# Side-chain replacements in a minibinder against RimM

The binder covered a broad surface of RimM, a ribosome maturation factor from Bacilli, made up largely of loops and strands that mix hydrophobic patches with acidic side chains. The 76-residue minibinder met this surface with its helices and long loop segments. All structures and binding effects described here are computed estimates, and experiments would be needed to confirm them.

Target sequence: MEKMYNVGKIVNTHGLIGEIRVIATTDFPEERFQVGNTVYLFEKNSKKPEKLIIRSHRKHKNFDLLMFEGLTGIHQVERMKEGVLKIKEAQLTDLEENEFYFHEIIGCTVVTTDGEELGEITEILTPGANDVWVVKGADKKEKLIPYIADVVKDINTNDKKITIEVMEGLLD

Starting binder sequence: QPNFTNIKSPFELVRLLQLLARNPELKQQFLEQARARRAAERAEGGEEEENSDRGLPRVRFQSMTEEERAELEAQQ

The predicted pose of the binder on its target:
């Protein structure tokens, strides 16, 4: 089964013409719920996806109100209450050039511009404005690498290889 | 006991990490605080965070300005 990701939880119906109230669980509700887009309904207690196409989307207080193609009455959508809307992995939003998911970074091997292998990224810490990568090598020491342009020079997630330039004083 | 939360800039972060590299006890305190923060964040996100578009954590990127870089180099 293809991986699927939550984009909303259906909390109730809205009115009589087939609108439903959704609490978005996506950072991109305007993109995900755009008219014409596909979402997959998982009803409460069901593991079987039902393909739906967005017919309308509007904001209402803390909800996104959705209608689906072919479903125009409350009696057709009552069953969706407490269900979950998902999308397939292929529908995920492409990230900006310098944004990566944690799972794309964790496990990468870190090498320096001088050719030294420092180890593998095991953990990402979020102490503030920039993330810090924990790199652990053969010496079992945890090295702290800030994710900034002055340090991180290349990220190749396909090869699981990240190249850094070590600033004076960053490594013991 | 120092507080390692809310690091506001790349310059401040680099200064901190340079200090931690020379001070193993401070480095351990930093790691303990940062790991506790991540554990609390995962507990608040719950099981659904891992399986949602919102729940896929993303790294964040900022660069030092030329002035900050020059100041850091002058302090080295």
């Amino acid at each position: 089964m293809e991986k699927m990701y939550n984009v909303g939880k259906i909390v109730n119906t809205h009115g009589l013409i087939g609108e439903i109230r959704v609490i978005a669980t996506t950072d991109f509700p305007e993109e995900r719920f755009q008219v014409g887009n596909t979402v997959y309904l998982f009803e409460k207690n069901s593991k079987k996806p039902e393909k739906l196409i967005i017919r309308s989307h509007r904001k209402h207080k803390n909800f996104d109100l959705l209608m689906f193609e072919g479903l125009t009455g409350i009696h057709q959508v009552e069953r969706m209450k407490e269900g979950v809307l998902k999308i397939k992995e292929a529908q995920l939003t492409d990230l900006e050039e310098n944004e990566f998911y944690f799972h794309e970074i964790i496990g990468c091997t870190v090498v320096t511009t001088d050719g030294e292998e420092l180890g593998e990224i095991t953990e990402i810490l979020t102490p503030g404005a920039n993330d810090v990568w924990v790199v652990k090598g053969a010496d079992k020491k945890e090295k702290l690498i800030p994710y900034i342009a002055d340090v991180v020079k290349d990220i190749n997630t396909n090869d699981k290889k990240i190249t850094i330039e070590v600033m004076e004083g960053l490594l013991d | 006991q120092p507080n390692f939360t809310n690091i506001k800039s790349p310059f401040e972060l680099v200064r901190l990490l340079q200090l931690l590299a020379r001070n193993p006890e401070l480095k351990q305190q930093f790691l303990e605080q940062a790991r506790a923060r991540r554990a609390a964040e995962r507990a608040e996100g719950g099981e659904e965070e891992e399986n949602s578009d919102r729940g896929l954590p993303r790294v964040r990127f900022q660069s030092m300005t030329e002035e900050e870089r020059a100041e850091l180099e002058a302090q080295q």

Each mutant was made from, and compared with, the best design so far, called the template. Replacements always refer to binder residues.

## I7->V

I7->V left predicted affinity about the same and was not kept. Both residues at this loop position touched target P127 and formed backbone hydrogen bonds with target P127 and A129, so isoleucine's extra carbon appeared dispensable.

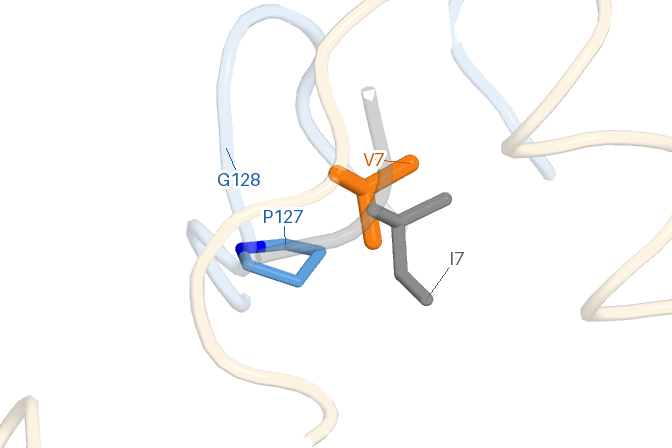
I7->V beside target P127 and G128, with the old side chain in gray, the new one in orange and target residues in blue. These views use one predicted model apiece and draw its polar contacts as dashes; the discussion ignores those that don't recur across predictions.

## V59->T

V59->T was predicted to strengthen binding and became the template. Valine in this loop lay against target F100, F102 and Y147 and shared a backbone hydrogen bond with F100. Threonine kept these contacts and added a hydrogen bond from its hydroxyl to the F100 backbone. A polar group on a side chain of nearly identical shape probably explains the gain, although binder E49, S52 and D53 also made new contacts.

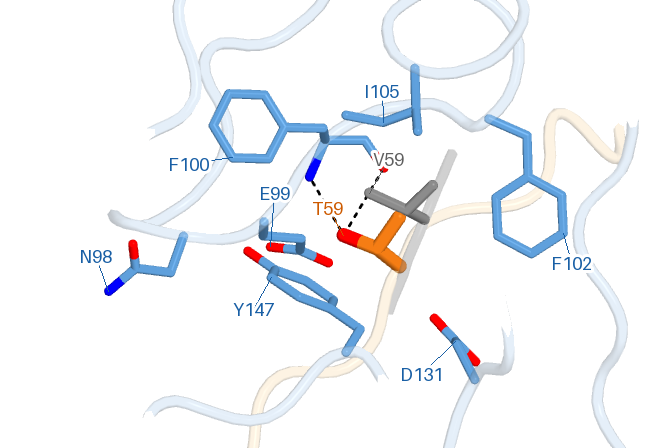
V59->T near target F100, F102 and Y147.

## G55->D

Predicted binding was essentially unchanged by G55->D, which was set aside. The loop glycine had a backbone hydrogen bond to target D27. Aspartate instead hydrogen-bonded to target N6 and T26 and formed a salt bridge with target R32. Binder D53 already used these partners in the starting design, so they may have offered little more.

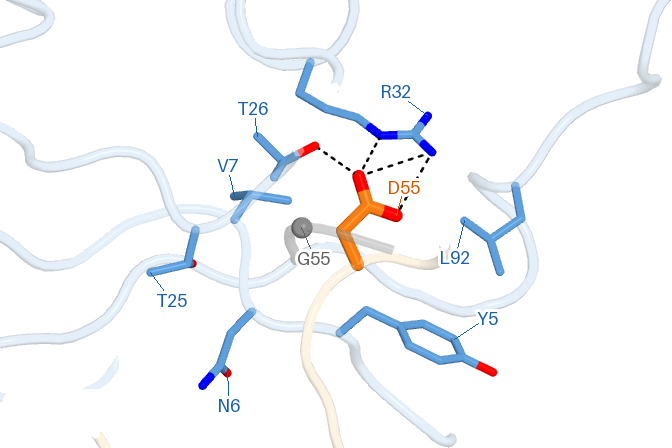
G55->D near target N6, T26 and R32, with the old binder superposed on the new pose.

## L56->P + Q62->G

The L56->P + Q62->G mutant was predicted to bind more tightly and became the template, retaining T59. Proline preserved leucine's contacts with target Y5 and Y101 and also reached target H103. Glycine lost glutamine's hydrogen bond to the target A129 backbone, but kept the backbone bond with target A149 and added another with target Y147. Proline may have stiffened the loop while glycine let it settle closer, but their contributions were not separated.

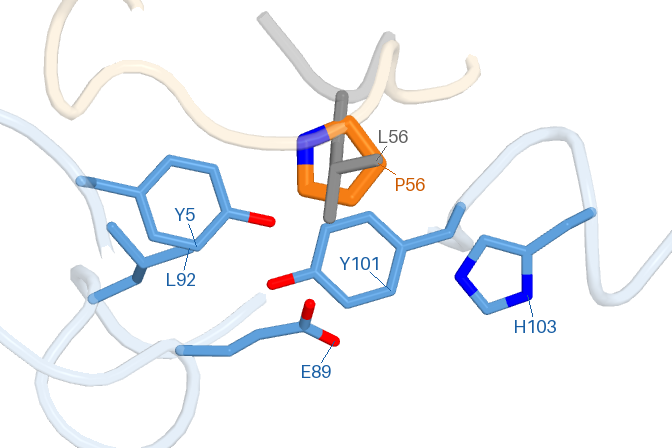
L56->P near target Y5, Y101 and H103, with the old binder superposed on the new pose.

## P10->F + L31->A

P10->F + L31->A was predicted to destabilize the complex severely, leaving no reliable binding pose, and was discarded. Binder P10, in the first helix, had rested against target N130 and I148, whereas L31, in the second, only grazed target L125, E142 and L144. Phenylalanine may have been too bulky, or alanine may have undermined the binder's own fold.

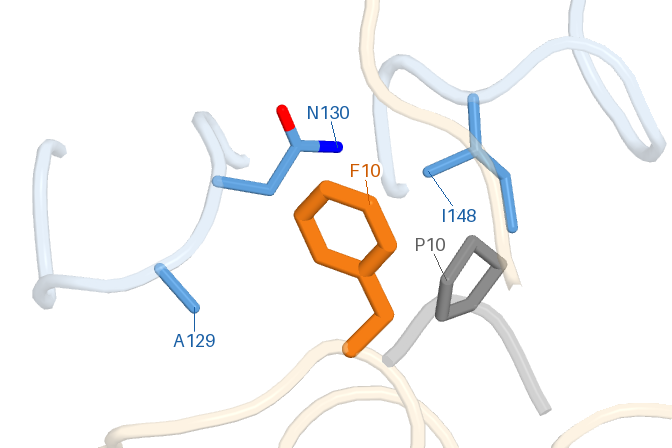
P10->F near target A129, N130 and I148.

## R37->Q

With R37->Q, predicted affinity hardly moved, and the template stood. Glutamine in the second helix kept the hydrogen bond to the target T126 backbone but lost arginine's side-chain packing against target T126 and P127. Neither that packing nor the positive charge seemed essential.

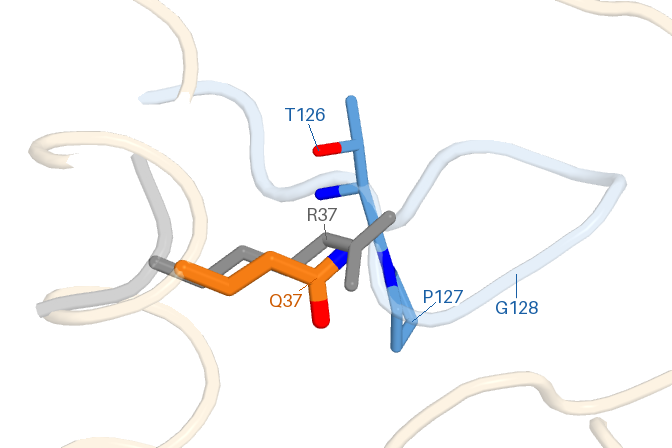
R37->Q beside target T126, P127 and G128.

## A21->Q + G55->D

A21->Q + G55->D was predicted to bind about as well as the template and was not adopted. In the first helix, position 21 shifted from target L171 and D172 to L170 and L171, while binder L17 and Q18 lost contact with L170. Aspartate 55 again engaged target N6, T26 and R32, where glycine had only brushed target Y5 and L92. The contacts appeared redistributed without net benefit.

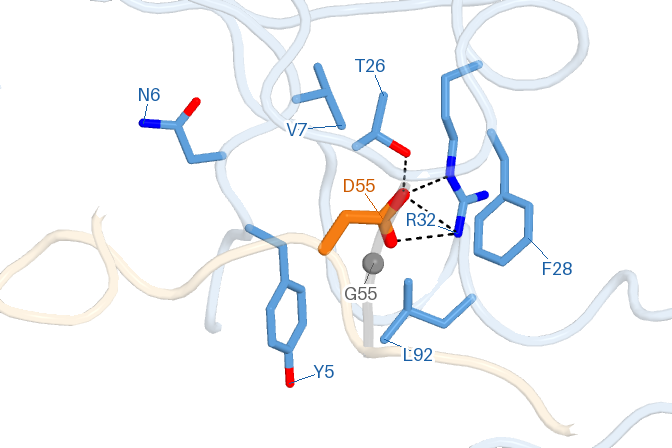
G55->D near target N6, V7, T26 and R32.

## A21->Q

A21->Q alone also made no appreciable difference to predicted binding and was dropped. Glutamine kept alanine's contacts with target L171 and D172 and reached target L170. Binder L17 and Q18 again lost L170, suggesting that one contact was traded for others.

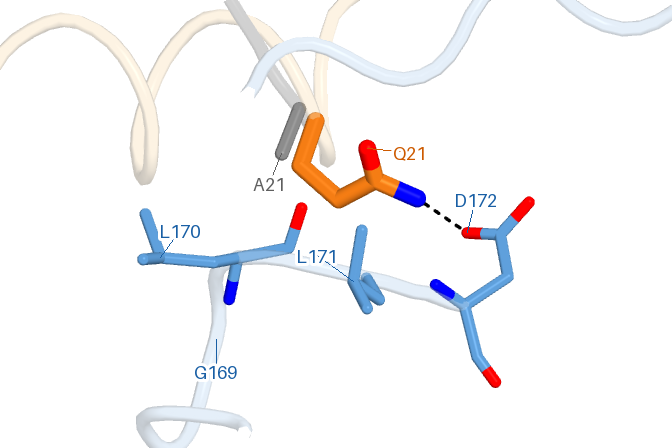
A21->Q beside target L170, L171 and D172.

## R58->A

Predicted affinity decreased with R58->A, so arginine was retained. It had extended from the loop across target L95, E99 and Y101, forming a salt bridge with E99 and a hydrogen bond to the target T93 backbone. Alanine still touched L95 and Y101 but made neither polar interaction, a likely reason for the loss.

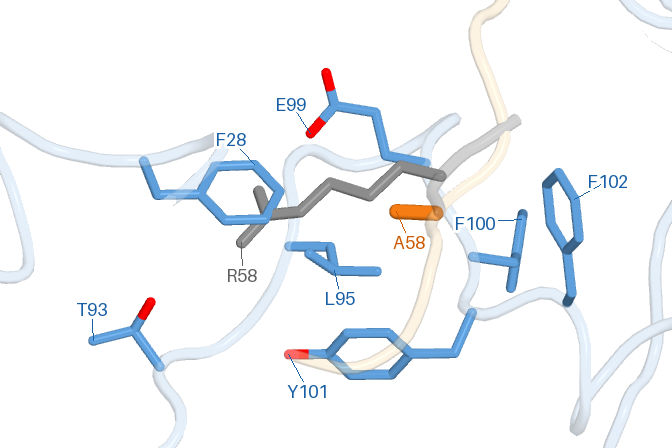
R58->A near target T93, L95, E99 and Y101.

## G55->D + F61->A

G55->D + F61->A had little effect on predicted binding and was not kept. Aspartate 55 made its usual contacts around target R32. In place of the loop phenylalanine, alanine lost target N130, I148 and A149, but stayed against target N98 and Y147 and gained a backbone hydrogen bond with N98. The ring therefore seemed dispensable, at least alongside D55.

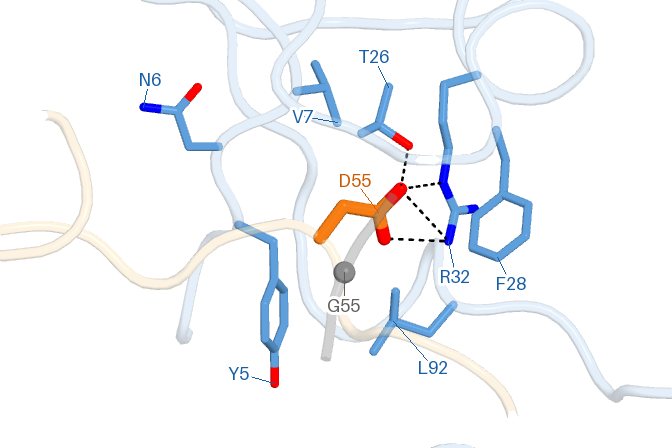
G55->D near target N6, T26 and R32.

## S52->E + D53->Y

The S52->E + D53->Y mutant was predicted to bind more weakly and was rejected. Loop position 52 made only marginal contact with either residue. Binder D53, however, had hydrogen-bonded to target N6, T26 and R32, formed a salt bridge with R32 and nestled against target V7 and I87. Tyrosine merely skimmed target T25 and T26. Loss of this network was the likelier cause, though it was not isolated.

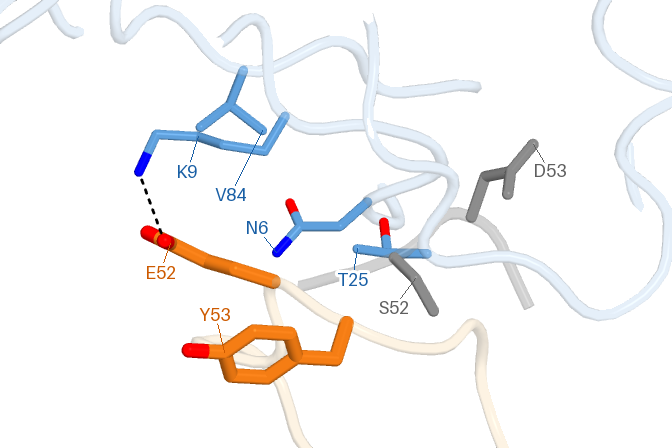
S52->E + D53->Y near target N6, K9, T25 and V84, with the old binder superposed on the new pose.

## A21->Y + Q76->P

Predicted affinity stayed level with A21->Y + Q76->P, and neither was carried forward. Tyrosine retained the contacts with target L171 and D172 and added a hydrogen bond to the D172 backbone. At the binder's C-terminus, proline lost a glancing contact with target E168. Both sites may have been too peripheral to matter much.

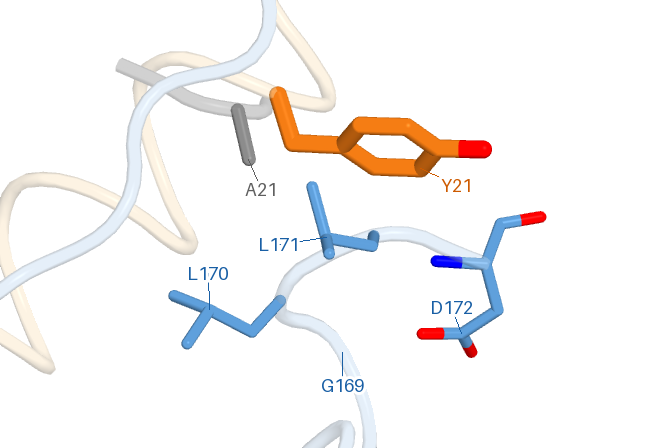
A21->Y beside target L170, L171 and D172.

## E49->D + D53->E

E49->D + D53->E was predicted to weaken binding, leaving the template in place. Loop position 49 lost only faint contacts with target K3 and M4. Glutamate 53 preserved the negative charge but lost the hydrogen bonds and the salt bridge to target R32. This suggested that the site needed aspartate's shorter reach, although the accompanying replacement could have contributed.

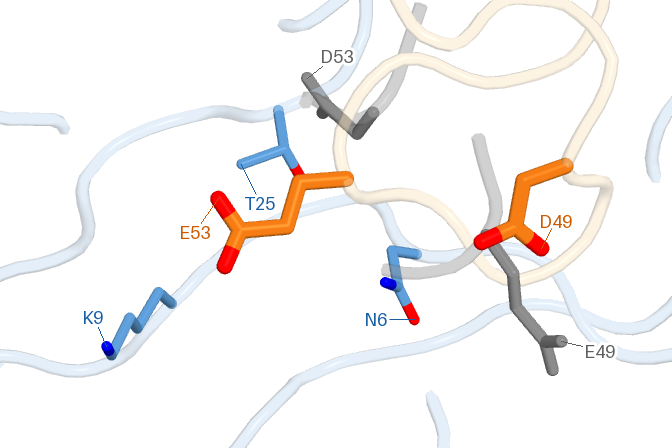
E49->D + D53->E near target N6, K9 and T25, with the old binder superposed on the new pose.

## T59->V

The reversion T59->V was predicted to bind worse, and threonine stayed. Valine still fitted against target F100, F102 and Y147 but lacked the side-chain hydrogen bond to the F100 backbone. Binder D53 also lost contact with target V7 and T26. The result supported the hydroxyl's value in a second background.

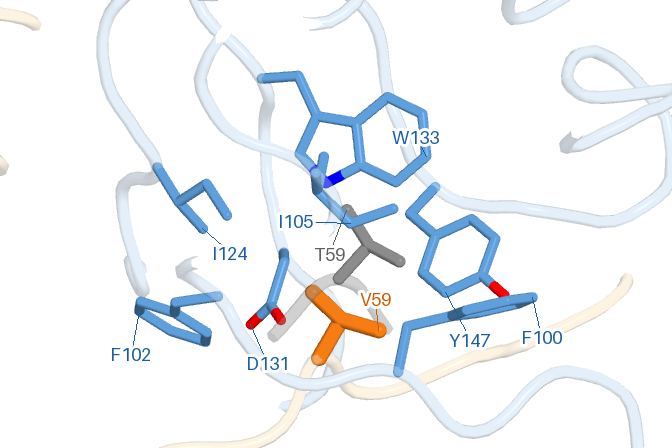
T59->V near target F100, F102 and Y147.

## E50->G

E50->G neither raised nor lowered predicted affinity appreciably and was not retained. Glycine lost this loop position's backbone hydrogen bond to target N6, which apparently contributed little.

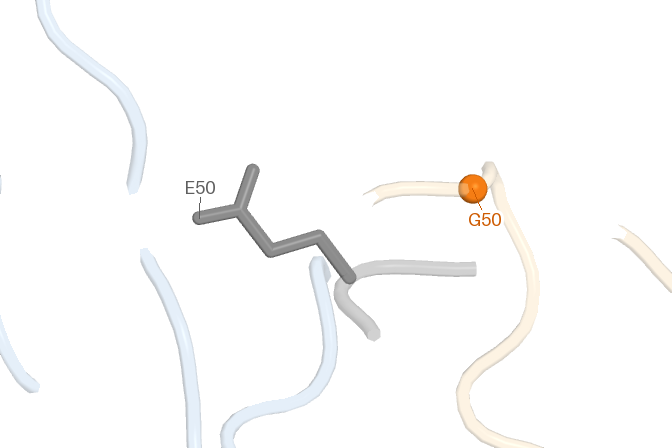
E50->G with the old binder superposed on the new pose and no target residue close enough to be drawn.

## K27->W + R38->V

K27->W + R38->V was predicted to destabilize the complex and was discarded. Both positions lay in the second helix. Tryptophan lay along target E142, K143 and L144 but gave up lysine's salt bridge with target D172 and hydrogen bond to the E142 backbone. Valine lost arginine's contact with target F102. Either loss, or the removal of positive charge facing an acidic target, could have been responsible.

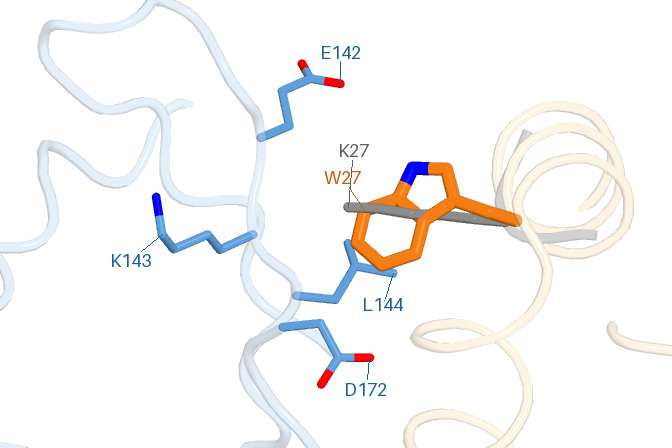
K27->W near target E142, K143, L144 and D172.

## R58->H + T59->Y

Predicted affinity decreased with R58->H + T59->Y, and the template was retained. Histidine hydrogen-bonded to target E99 but lost the salt bridge and the contacts with target T93, L95 and Y101. Tyrosine lost threonine's hydrogen bonds and aromatic neighbors, only grazing target A129. It was probably too large for the site, though both replacements may have contributed.

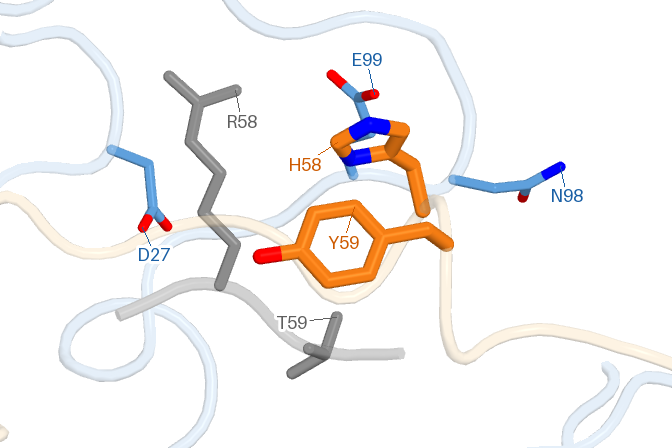
R58->H + T59->Y near target D27, N98 and E99, with the old binder superposed on the new pose.

## Final design and interface preferences

The best design carried L56->P + V59->T + Q62->G. It was predicted to bind far better than the starting binder, with a confidently modelled interface.

Final binder sequence: QPNFTNIKSPFELVRLLQLLARNPELKQQFLEQARARRAAERAEGGEEEENSDRGPPRTRFGSMTEEERAELEAQQ

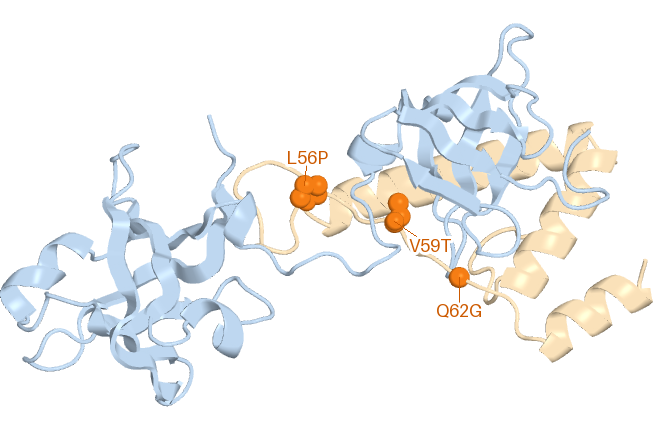
The final complex, with the target in pale blue, the binder in pale orange and side chains that differ from the start as orange spheres.

The predictions favored a closely fitted binder loop from positions 53 to 62. Single replacements supported threonine at 59, bonding to the target F100 backbone amid aromatic residues, and arginine at 58, reaching target E99 and T93. Paired replacements pointed to aspartate at 53, facing target T26 and R32, and to proline at 56 together with glycine at 62.

In the helices, binder L13, L17 and F30 covered hydrophobic target residues including P127, V132, L144 and P146, though they were never varied. The predictions favored keeping P10 with L31, and the basic K27 with R38, each tested only as a pair. They argued against shortening R58, removing the T59 hydroxyl and, less directly, enlarging positions 10, 53 or 59. Extra contacts at 21 and 55 brought no predicted gain.